Engineer: The target is a protein-tyrosine-phosphatase from Robinsoniella, possibly just one domain of it.

Target sequence: MIDIHTHILPETDDGADSLTEAVEMLKICTQSGVTDVVLTPHGNLTEIFPESRQESINNQFKRLEKRLSELNMQINIYKGMEVFASYNLYDKLSAGTIWTLNQSKYLLTEFSFDTDREILFELLQIIESKGLIPVIAHPERYKSIQKNPQIAYDWNRRGYIIQINKGSIAGVFGRAEKETAHLLLDCNLVQVIASDCHHIHSRMPGLKSVYRYISRNYSEGYAQILFNINPERILRDQQVLIINPRVPGSYLY

Starting minibinder: MSQNAREILGFFVLMADDPTMTLEERQKFYDDLAEENPEYPELIDALKKELDEAFAKARARSQ

Here is the predicted structure of the unmutated complex.
């Protein structure tokens, strides 16, 4: 399995506190059947995370690579970023101070959970204007999506990719996030499931439990798409599969 | 409850609500859950007990 959304990169954001914790999180990934991990520290949030800047991220990535090599660990790590969307995004992309998942056309993007739908649309158009494809992080956590899940259908029709958190499926963040995550899954509005893991002791790494749930309660084919096929297409800069999206409530049609 | 414990409980509840699980599949699921979460032995033991009790009640009602 491939995990495209993690806060394992040490000493950059609210994720892994040390190189030792980062290594232990990657061991848990391996034990869970994860072979490939994209390191996606928070970006465009330097006021909150002063060590989440280009130089620091690059230094910590090299430091982690070296440590994994010394330990002879068989897990692949890739450079990414969870980019906080704001109106400065065009300039930041042009300057190269924020970047995509594994140098692909796919930009992992998050918003404030209370951002209204018109602002969401404007910010996503900035990403598209740079020739990039948004991968919208955890939209099940956004009030606008919880209120109007049809927005996720409109996003899929535009070719925008939806990534939901494993924790939302399990109910870790509450009932609204859980109900929205399951509704998006039921309507084929999800292209990737990721951990969004932060620590060993909270928001733990790994995908085995959620893979087992999707495989049994939806299908093995759906699980293969969400955890293997689409994540690999992101890493290889290939077209992500959006298969038979339905409007929430479209069952009546 | 910790966020890890909420996740373990959340997937346990989602899987345990499947009426198509055989006794063998439920036993395997329990064993896998215990192996995957070695740092949460008290939680896993409590969930095992809840599952065994719920299963016993379902059998008693069908008899």
């Amino acid at each position: 399995m491939i995990d495209i959304h993690t806060h394992i990169l040490p000493e950059t954001d609210d994720g892994a506190d040390s190189l030792t914790e980062a290594v232990e999180m990657l061991k848990i990934c391996t034990q869970s059947g994860v072979t490939d991990v994209v390191l996606t520290p928070h970006g465009n949030l330097t006021e909150i995370f002063p060590e989440s800047r280009q130089e620091s991220i690059n230094n910590q990535f090299k430091r982690l690579e070296k440590r994994l090599s010394e330990l002879n660990m068989q897990i692949n790590i890739y450079k990414g970023m969870e980019v906080f969307a704001s109106y400065n995004l065009y300039d930041k992309l042009s300057a190269g101070t924020i970047w995509t998942l594994n140098q692909s056309k796919y930009l992992l993007t998050e918003f404030s959970f209370d951002t209204d739908r018109e602002i969401l649309f404007e910010l996503l158009q900035i990403i598209e204007s740079k020739g990039l494809i948004p991968v919208i992080a955890h939209p099940e956590r956004y009030k606008s999506i919880q209120k109007n899940p049809q927005i996720a259908y409109d996003w899929n029709r535009r070719g925008y990719i939806i990534q939901i958190n494993k924790g939302s499926i399990a109910g870790v963040f509450g009932r609204a996030e859980k109900e929205t995550a399951h509704l998006l899954l039921d309507c084929n509005l999800v292209q990737v499931i990721a951990s969004d893991c932060h620590h060993i002791h909270s928001r733990m790494p790994g995908l085995k439990s959620v893979y087992r749930y999707i495989s049994r309660n939806y299908s093995e084919g759906y699980a293969q798409i969400l955890f293997n096929i689409n994540p690999e297409r992101i890493l290889r800069d290939q077209q992500v599969l959006i298969i038979n999206p339905r409007v929430p409530g479209s069952y009546l049609y | 409850m910790s966020q890890n414990a909420r996740e373990i409980l959340g997937f346990f509840v989602l899987m345990a609500d499947d009426p198509t699980m055989t006794l063998e599949e439920r036993q395997k699921f329990y064993d896998d859950l215990a192996e995957e979460n070695p740092e949460y032995p008290e939680l896993i033991d409590a969930l095992k007990k809840e599952l065994d009790e719920a299963f016993a009640k379902a059998r008693a009602r069908s008899q």

Analyst: All structures and binding changes here are computational predictions, not observations.

Engineer: Binder Asp17 has no steady contact, Thr20 hydrogen-bonds to target Arg216, and Phe29 packs against target Arg212. Would D17E/T20D/F29M likely compromise the binder's hold?

Analyst: Unlikely; the predicted hold tightens, making this the incumbent. Met29 reaches target Ser209, Arg212 and Tyr213, while Glu17 and Asp20 only graze the target. Binder Met21, Asp32 and Leu33 also gain contacts. Flexible methionine may let helix 2 settle closer, though no mutation is tested alone.

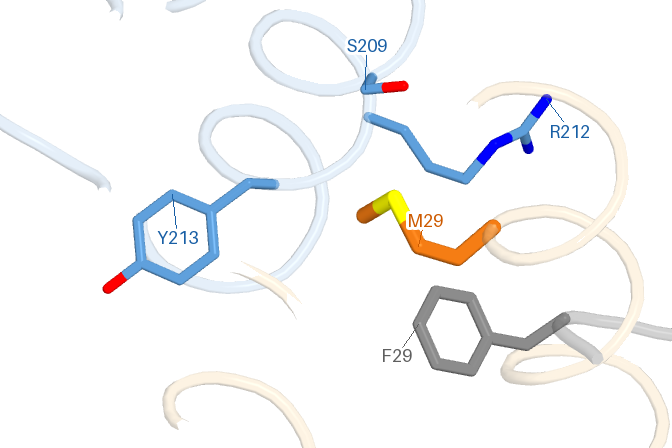
F29M beside target Ser209, Arg212 and Tyr213, with the old side chain gray, the new orange and target residues blue. Each close-up shows one of several predicted models, with close polar atoms joined by dashes; the text follows the consensus of the predictions, so the two can differ.

Engineer: Binder Lys28 rests against target Arg212, Asn37 against target Met204, and Lys57 makes no steady contact. Would K28A/N37F/K57A tighten or loosen the grip?

Analyst: Tighten it, by prediction, so these mutations also carry forward. Ala28 and Phe37 keep the same partners, and Ala57 remains uninvolved. Removing a positive charge beside arginine plausibly relieves repulsion, and phenylalanine suits methionine's greasy side chain.

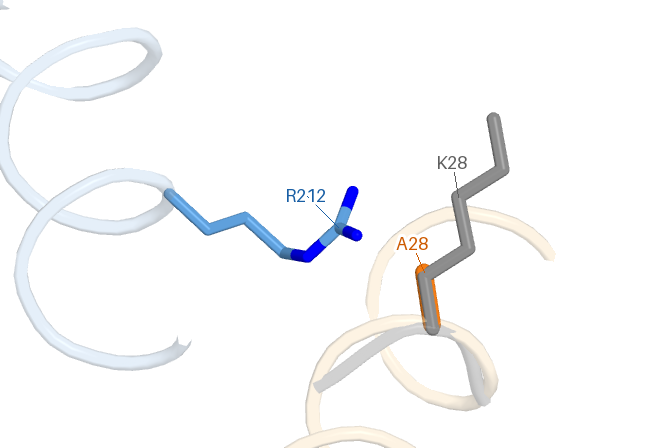
K28A beside target Arg212.

Engineer: Binder Asp18 and Glu25 form salt bridges with target Arg216, and Ala28 touches Arg212. Is D18T/E25R/A28L an improvement or a regression over the incumbent?

Analyst: A large predicted regression. Thr18 grazes target Asn217, Arg25 hydrogen-bonds to Arg216's backbone, and Leu28 still meets Arg212. Losing both bridges probably outweighs a new one between binder Glu17 and target Lys178.

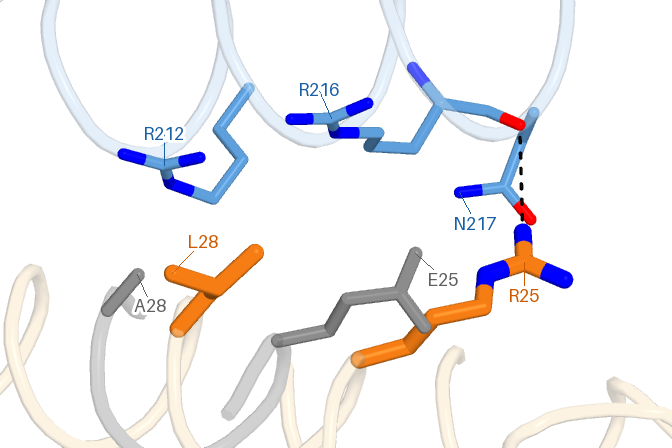
E25R and A28L near target Arg212, Arg216 and Asn217.

Engineer: Binder Gly10 brushes target Ala170, Met21 leans on Arg216, and Glu36 hydrogen-bonds to target Ser32, Ser209 and the backbone of residues 207–209. Would G10Q/M21Q/E36K compromise the hold?

Analyst: Yes, likely severely, and no reliable pose emerges. Glu36's carboxylate can accept hydrogen bonds from backbone amides, which lysine's side chain cannot, so that swap is a natural suspect.

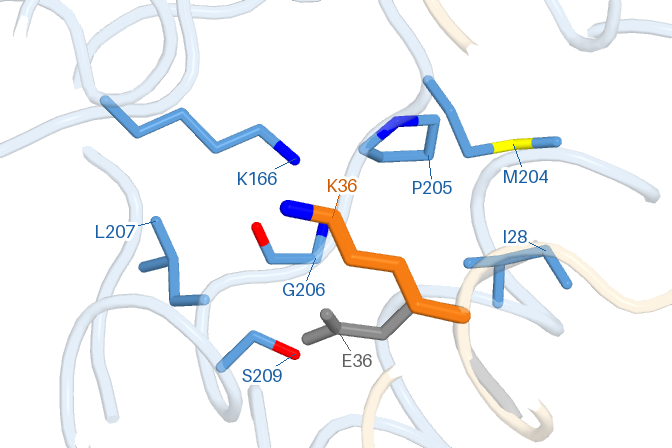
E36K overlaid on the incumbent's pose, near target Gly206, Leu207 and Ser209.

Engineer: Binder Leu14 packs against target Ile169 and Tyr213. Would G10Y/L14F/M21Q, which also replaces that glycine and methionine, tighten or loosen the grip?

Analyst: Loosen it greatly, the model says, leaving the binder's placement uncertain. Two added rings may crowd helix 1 against the target, although M21Q could also contribute.

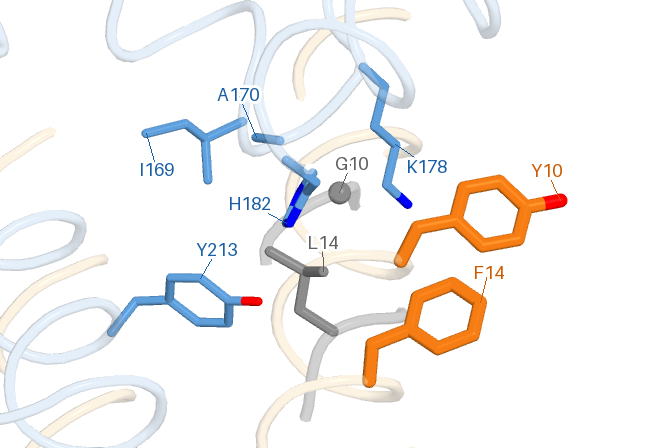
L14F and G10Y overlaid on the incumbent's pose, near target Ile169, Ala170 and Tyr213.

Engineer: Binder Phe11 sits against target Ala170, Ser209 and Val210; Glu25 pairs with Arg216 and Glu35 with Lys208. Is F11N/E25D/E35Y an improvement or a regression?

Analyst: A steep predicted regression, without a trustworthy pose. Small, polar asparagine probably cannot fill phenylalanine's largely nonpolar site, and tyrosine lacks the charge to pair with Lys208.

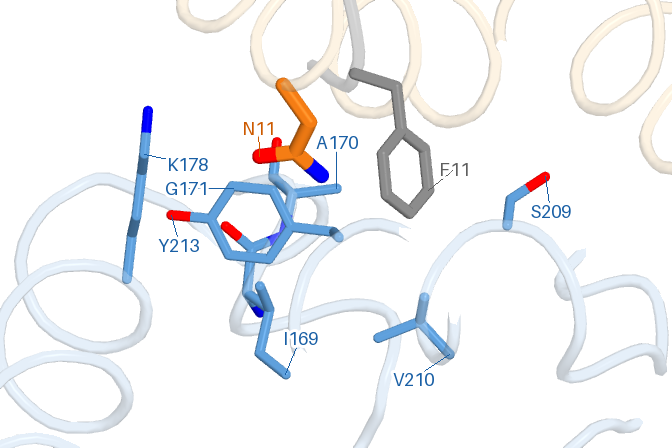
F11N overlaid on the incumbent's pose, near target Ala170, Ser209 and Val210.

Engineer: L14S/E35R/E39D changes the leucine against target Ile169, the partner of Lys208, and a glutamate skimming target His201. Would the hold suffer?

Analyst: Yes, likely badly; the model cannot settle on a pose. Serine presumably leaves leucine's hydrophobic site underfilled, while arginine would put a like charge near Lys208.

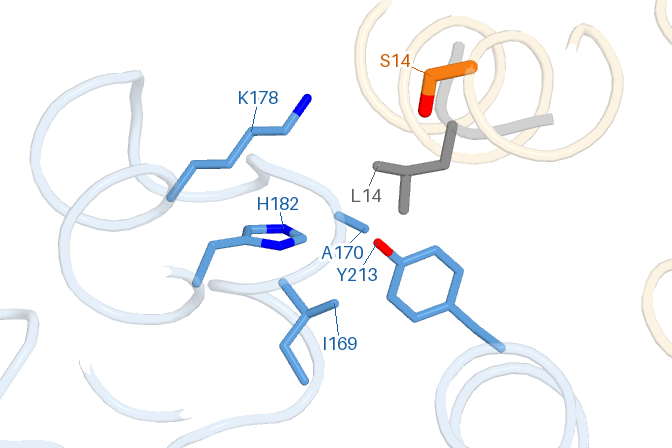
L14S overlaid on the incumbent's pose, near target Ile169 and Tyr213.

Engineer: Binder Glu7 bridges to target Lys166 and touches Val172. Would E7Q/L14K/D18F, also altering Leu14's packing and Asp18's link to Arg216, tighten or loosen the grip?

Analyst: The computed grip loosens drastically, with no dependable pose. The mutant removes two acids facing positive residues and puts a charge at a hydrophobic contact; any of these could be responsible.

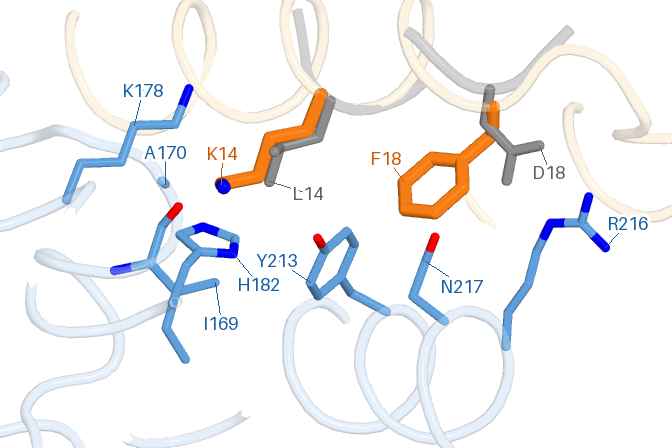
L14K and D18F overlaid on the incumbent's pose, near target Ile169, Tyr213 and Arg216.

Engineer: L14Y/E25R/E35A replaces that leucine and acids paired with target Arg216 and Lys208. Improvement or regression?

Analyst: A major predicted regression, again without a credible pose. Aromatic, small polar and charged replacements all fare poorly at position 14, suggesting a preference for leucine's shape and greasiness, but other mutations always accompany them. Here two bridging acids go too.

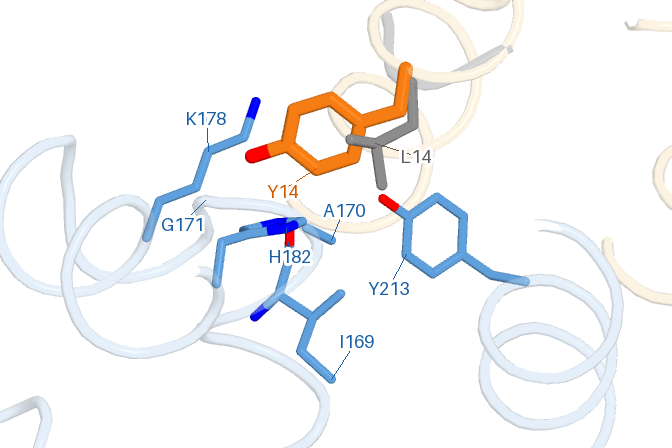
L14Y overlaid on the incumbent's pose, near target Ile169, His182 and Tyr213.

Engineer: Would G10K/D18S/E36V compromise the hold, given Gly10's light touch on target Ala170, Asp18's bridge to Arg216 and Glu36's hydrogen bonds?

Analyst: Yes, likely by a wide margin, and the pose is unresolved. Valine's side chain cannot hydrogen-bond, serine cannot form a salt bridge, and lysine may be too bulky for glycine's place.

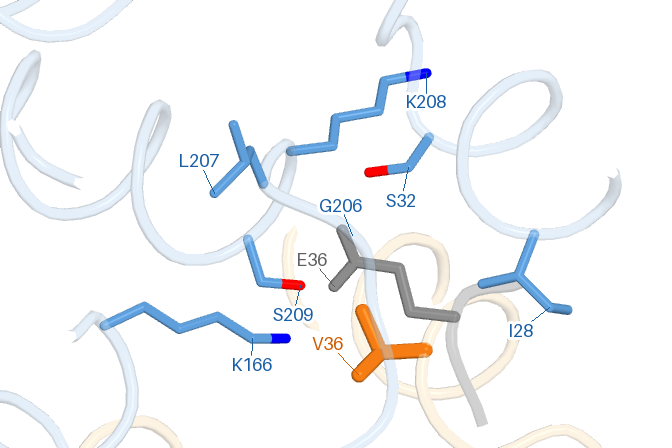
E36V overlaid on the incumbent's pose, near target Ser32, Leu207, Lys208 and Ser209.

Engineer: Binder Arg6 lies against target Val172, Asp32 bridges to Lys208 and Arg212, and Glu39 skims His201. Would R6Y/D32T/E39Q tighten or loosen the grip?

Analyst: Loosen it sharply, in the prediction. Thr32 keeps its packing and hydrogen-bonds to Arg212, but both salt bridges vanish. Tyr6 and Gln39 make only glancing contact, and binder Met21, Ala28 and Pro38 lose their packing. A neutral hydroxyl seems a poor substitute between two positive charges.

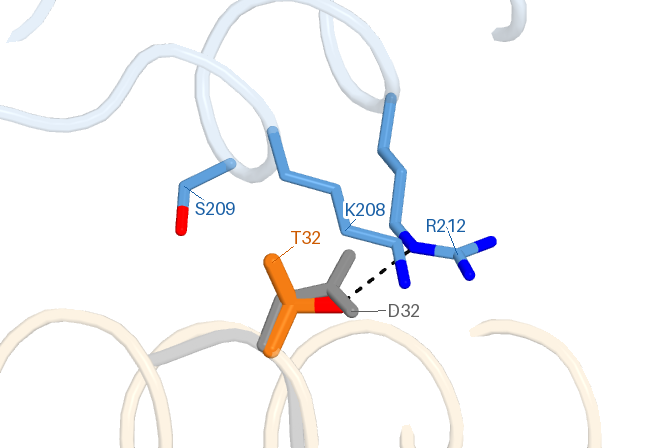
D32T beside target Lys208, Ser209 and Arg212.

Engineer: Binder Gln3 touches target Val172 and Arg203 and hydrogen-bonds to Ser202. Is Q3T/D32R/E39K, which also changes the doubly bridged Asp32 and peripheral Glu39, an improvement or a regression?

Analyst: A severe computed regression, with no convincing pose. Arg32 would probably repel target Lys208 and Arg212, and threonine may lack glutamine's reach.

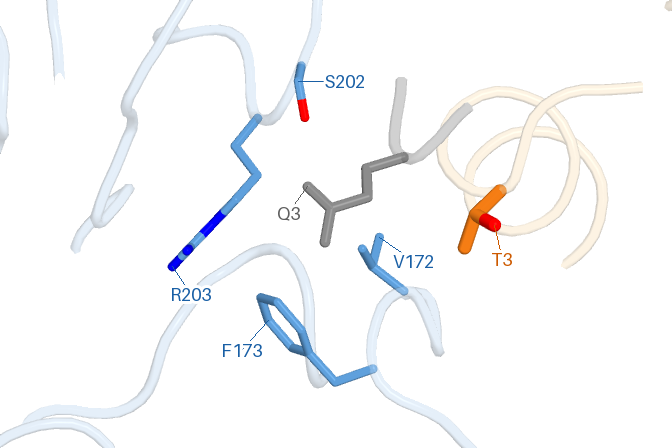
Q3T overlaid on the incumbent's pose, near target Val172, Ser202 and Arg203.

Engineer: Binder Met21 and Glu25 contact target Arg216, while Asp32 pairs with Lys208 and Arg212. Would M21D/E25D/D32A compromise the hold?

Analyst: Yes, likely, though less dramatically. Asp25 keeps the Arg216 bridge, so a shorter acid can reach, but Asp21 hardly touches that arginine. Ala32 retains packing while losing both bridges, a plausible cause of the decline.

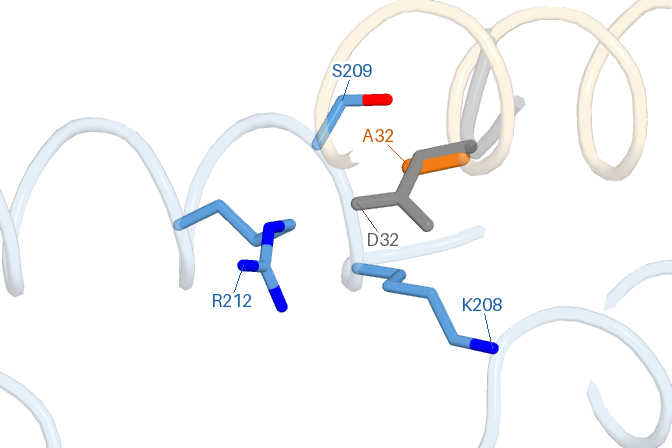
D32A beside target Lys208, Ser209 and Arg212.

Engineer: Binder Pro38 packs against target Ile28, Ala28 against Arg212, and Gln3 bonds to Ser202. Would Q3E/A28G/P38A tighten or loosen the grip?

Analyst: The modelled grip loosens greatly, and the pose shifts. Glu3 bonds to Arg203's backbone instead, Gly28 and Ala38 make no steady contact, and binder Met29 loses its packing. Glycine may destabilize helix 2, and losing proline may relax the following loop.

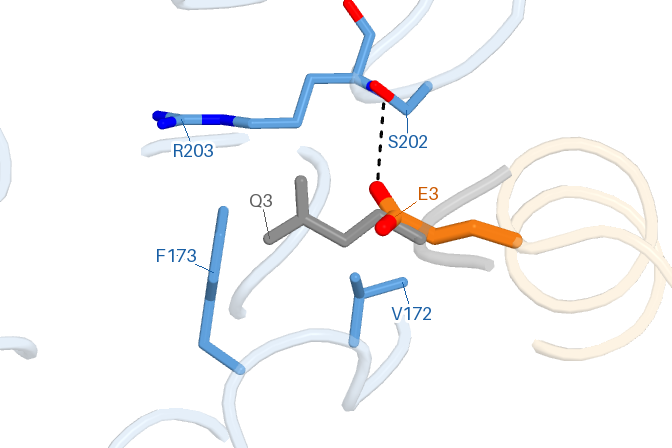
Q3E near target Val172, Ser202 and Arg203.

Engineer: Binder Leu33 touches target Ser209, next to the salt bridges of Glu25 and Asp32. Is E25Q/D32G/L33I an improvement or a regression?

Analyst: A large predicted regression. None of the new residues keeps steady contact, and binder Met21, Ala28 and Met29 lose contacts too. Helix 2 apparently lifts away, perhaps because it loses two acids and gains residues less suited to helices.

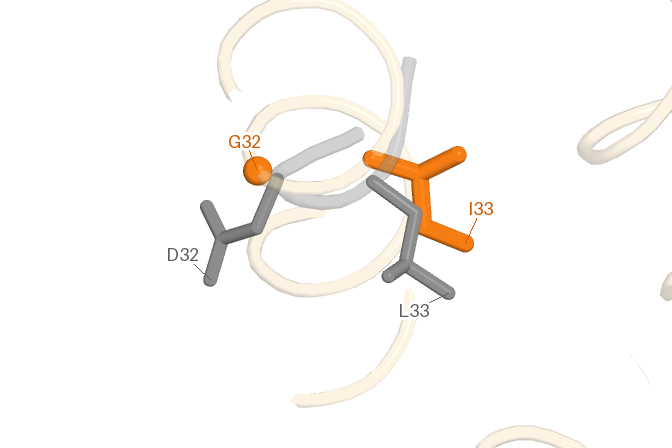
D32G and L33I, with the incumbent overlaid on the mutant's pose and no target residue close enough to draw.

Engineer: E7D/D18P/E36L changes the binder's partners for target Lys166, Arg216 and the 207–209 backbone. Would it compromise the hold?

Analyst: Yes, likely heavily, with no reliable placement. Like lysine and valine, leucine cannot accept Glu36's hydrogen bonds. Proline also removes a bridging acid, and Asp7 may fall short of Lys166.

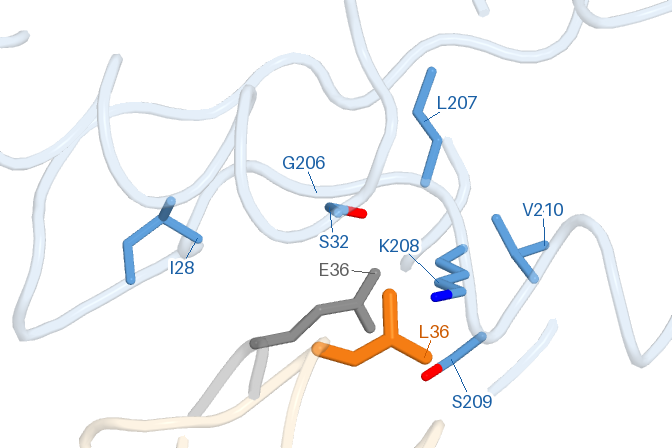
E36L overlaid on the incumbent's pose, near target Ser32, Leu207, Lys208 and Ser209.

Engineer: Binder Ser2 grazes target His201, Phe37 meets Met204, and Asn4 hydrogen-bonds to the backbone of target Ile200, His201, Arg203 and Met204. Would S2K/N4S/F37L tighten or loosen the grip?

Analyst: Loosen it substantially, by prediction, with the pose in doubt. Asparagine's amide both donates and accepts hydrogen bonds, and serine's shorter hydroxyl probably cannot reproduce that network.

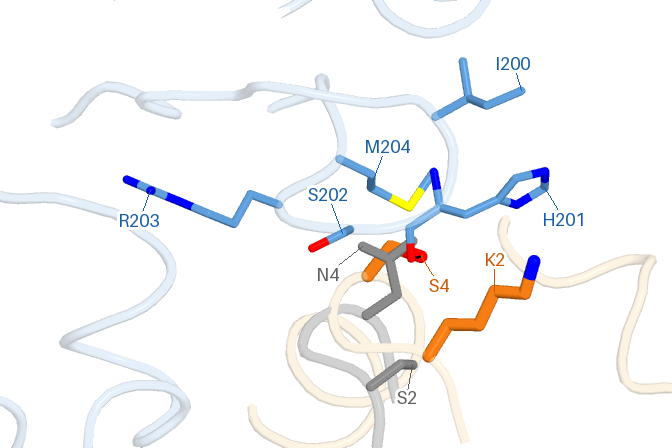
N4S and S2K near target Ile200, His201, Ser202, Arg203 and Met204.

Engineer: Which design is best overall, and what does this target want?

Analyst: The second mutant, combining D17E/T20D/F29M with K28A/N37F/K57A, is predicted to bind far better than the start.

Final sequence: MSQNAREILGFFVLMAEDPDMTLEERQAMYDDLAEEFPEYPELIDALKKELDEAFAAARARSQ

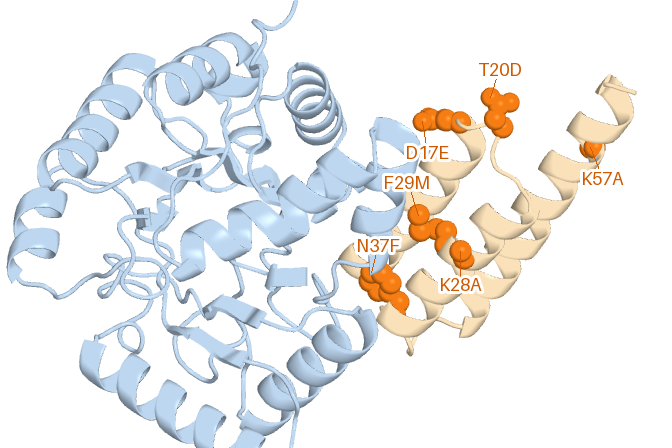
The final complex, with the target pale blue, the binder pale orange and side chains differing from the start as orange spheres.

Analyst: The predictions favor acids facing the target's positive residues: binder Glu7 at Lys166, Asp18 and Glu25 at Arg216, Asp32 at Lys208 and Arg212, and Glu35 at Lys208. They favor hydrogen bonds from binder Asn4 and Glu36 to the target backbone, and from Gln3 to Ser202. Hydrophobic packing comes from binder Phe11 at Ala170 and Val210, Leu14 at Ile169 and Tyr213, Met29 at Arg212 and Tyr213, and Phe37 at Met204, with small residues at binder positions 10 and 28.

They disfavor positive charges facing those lysines and arginines, neutralizing the bridging acids, replacing Leu14 or Glu36, and glycine in helix 2. Because every mutant changes several residues, each individual preference remains an inference.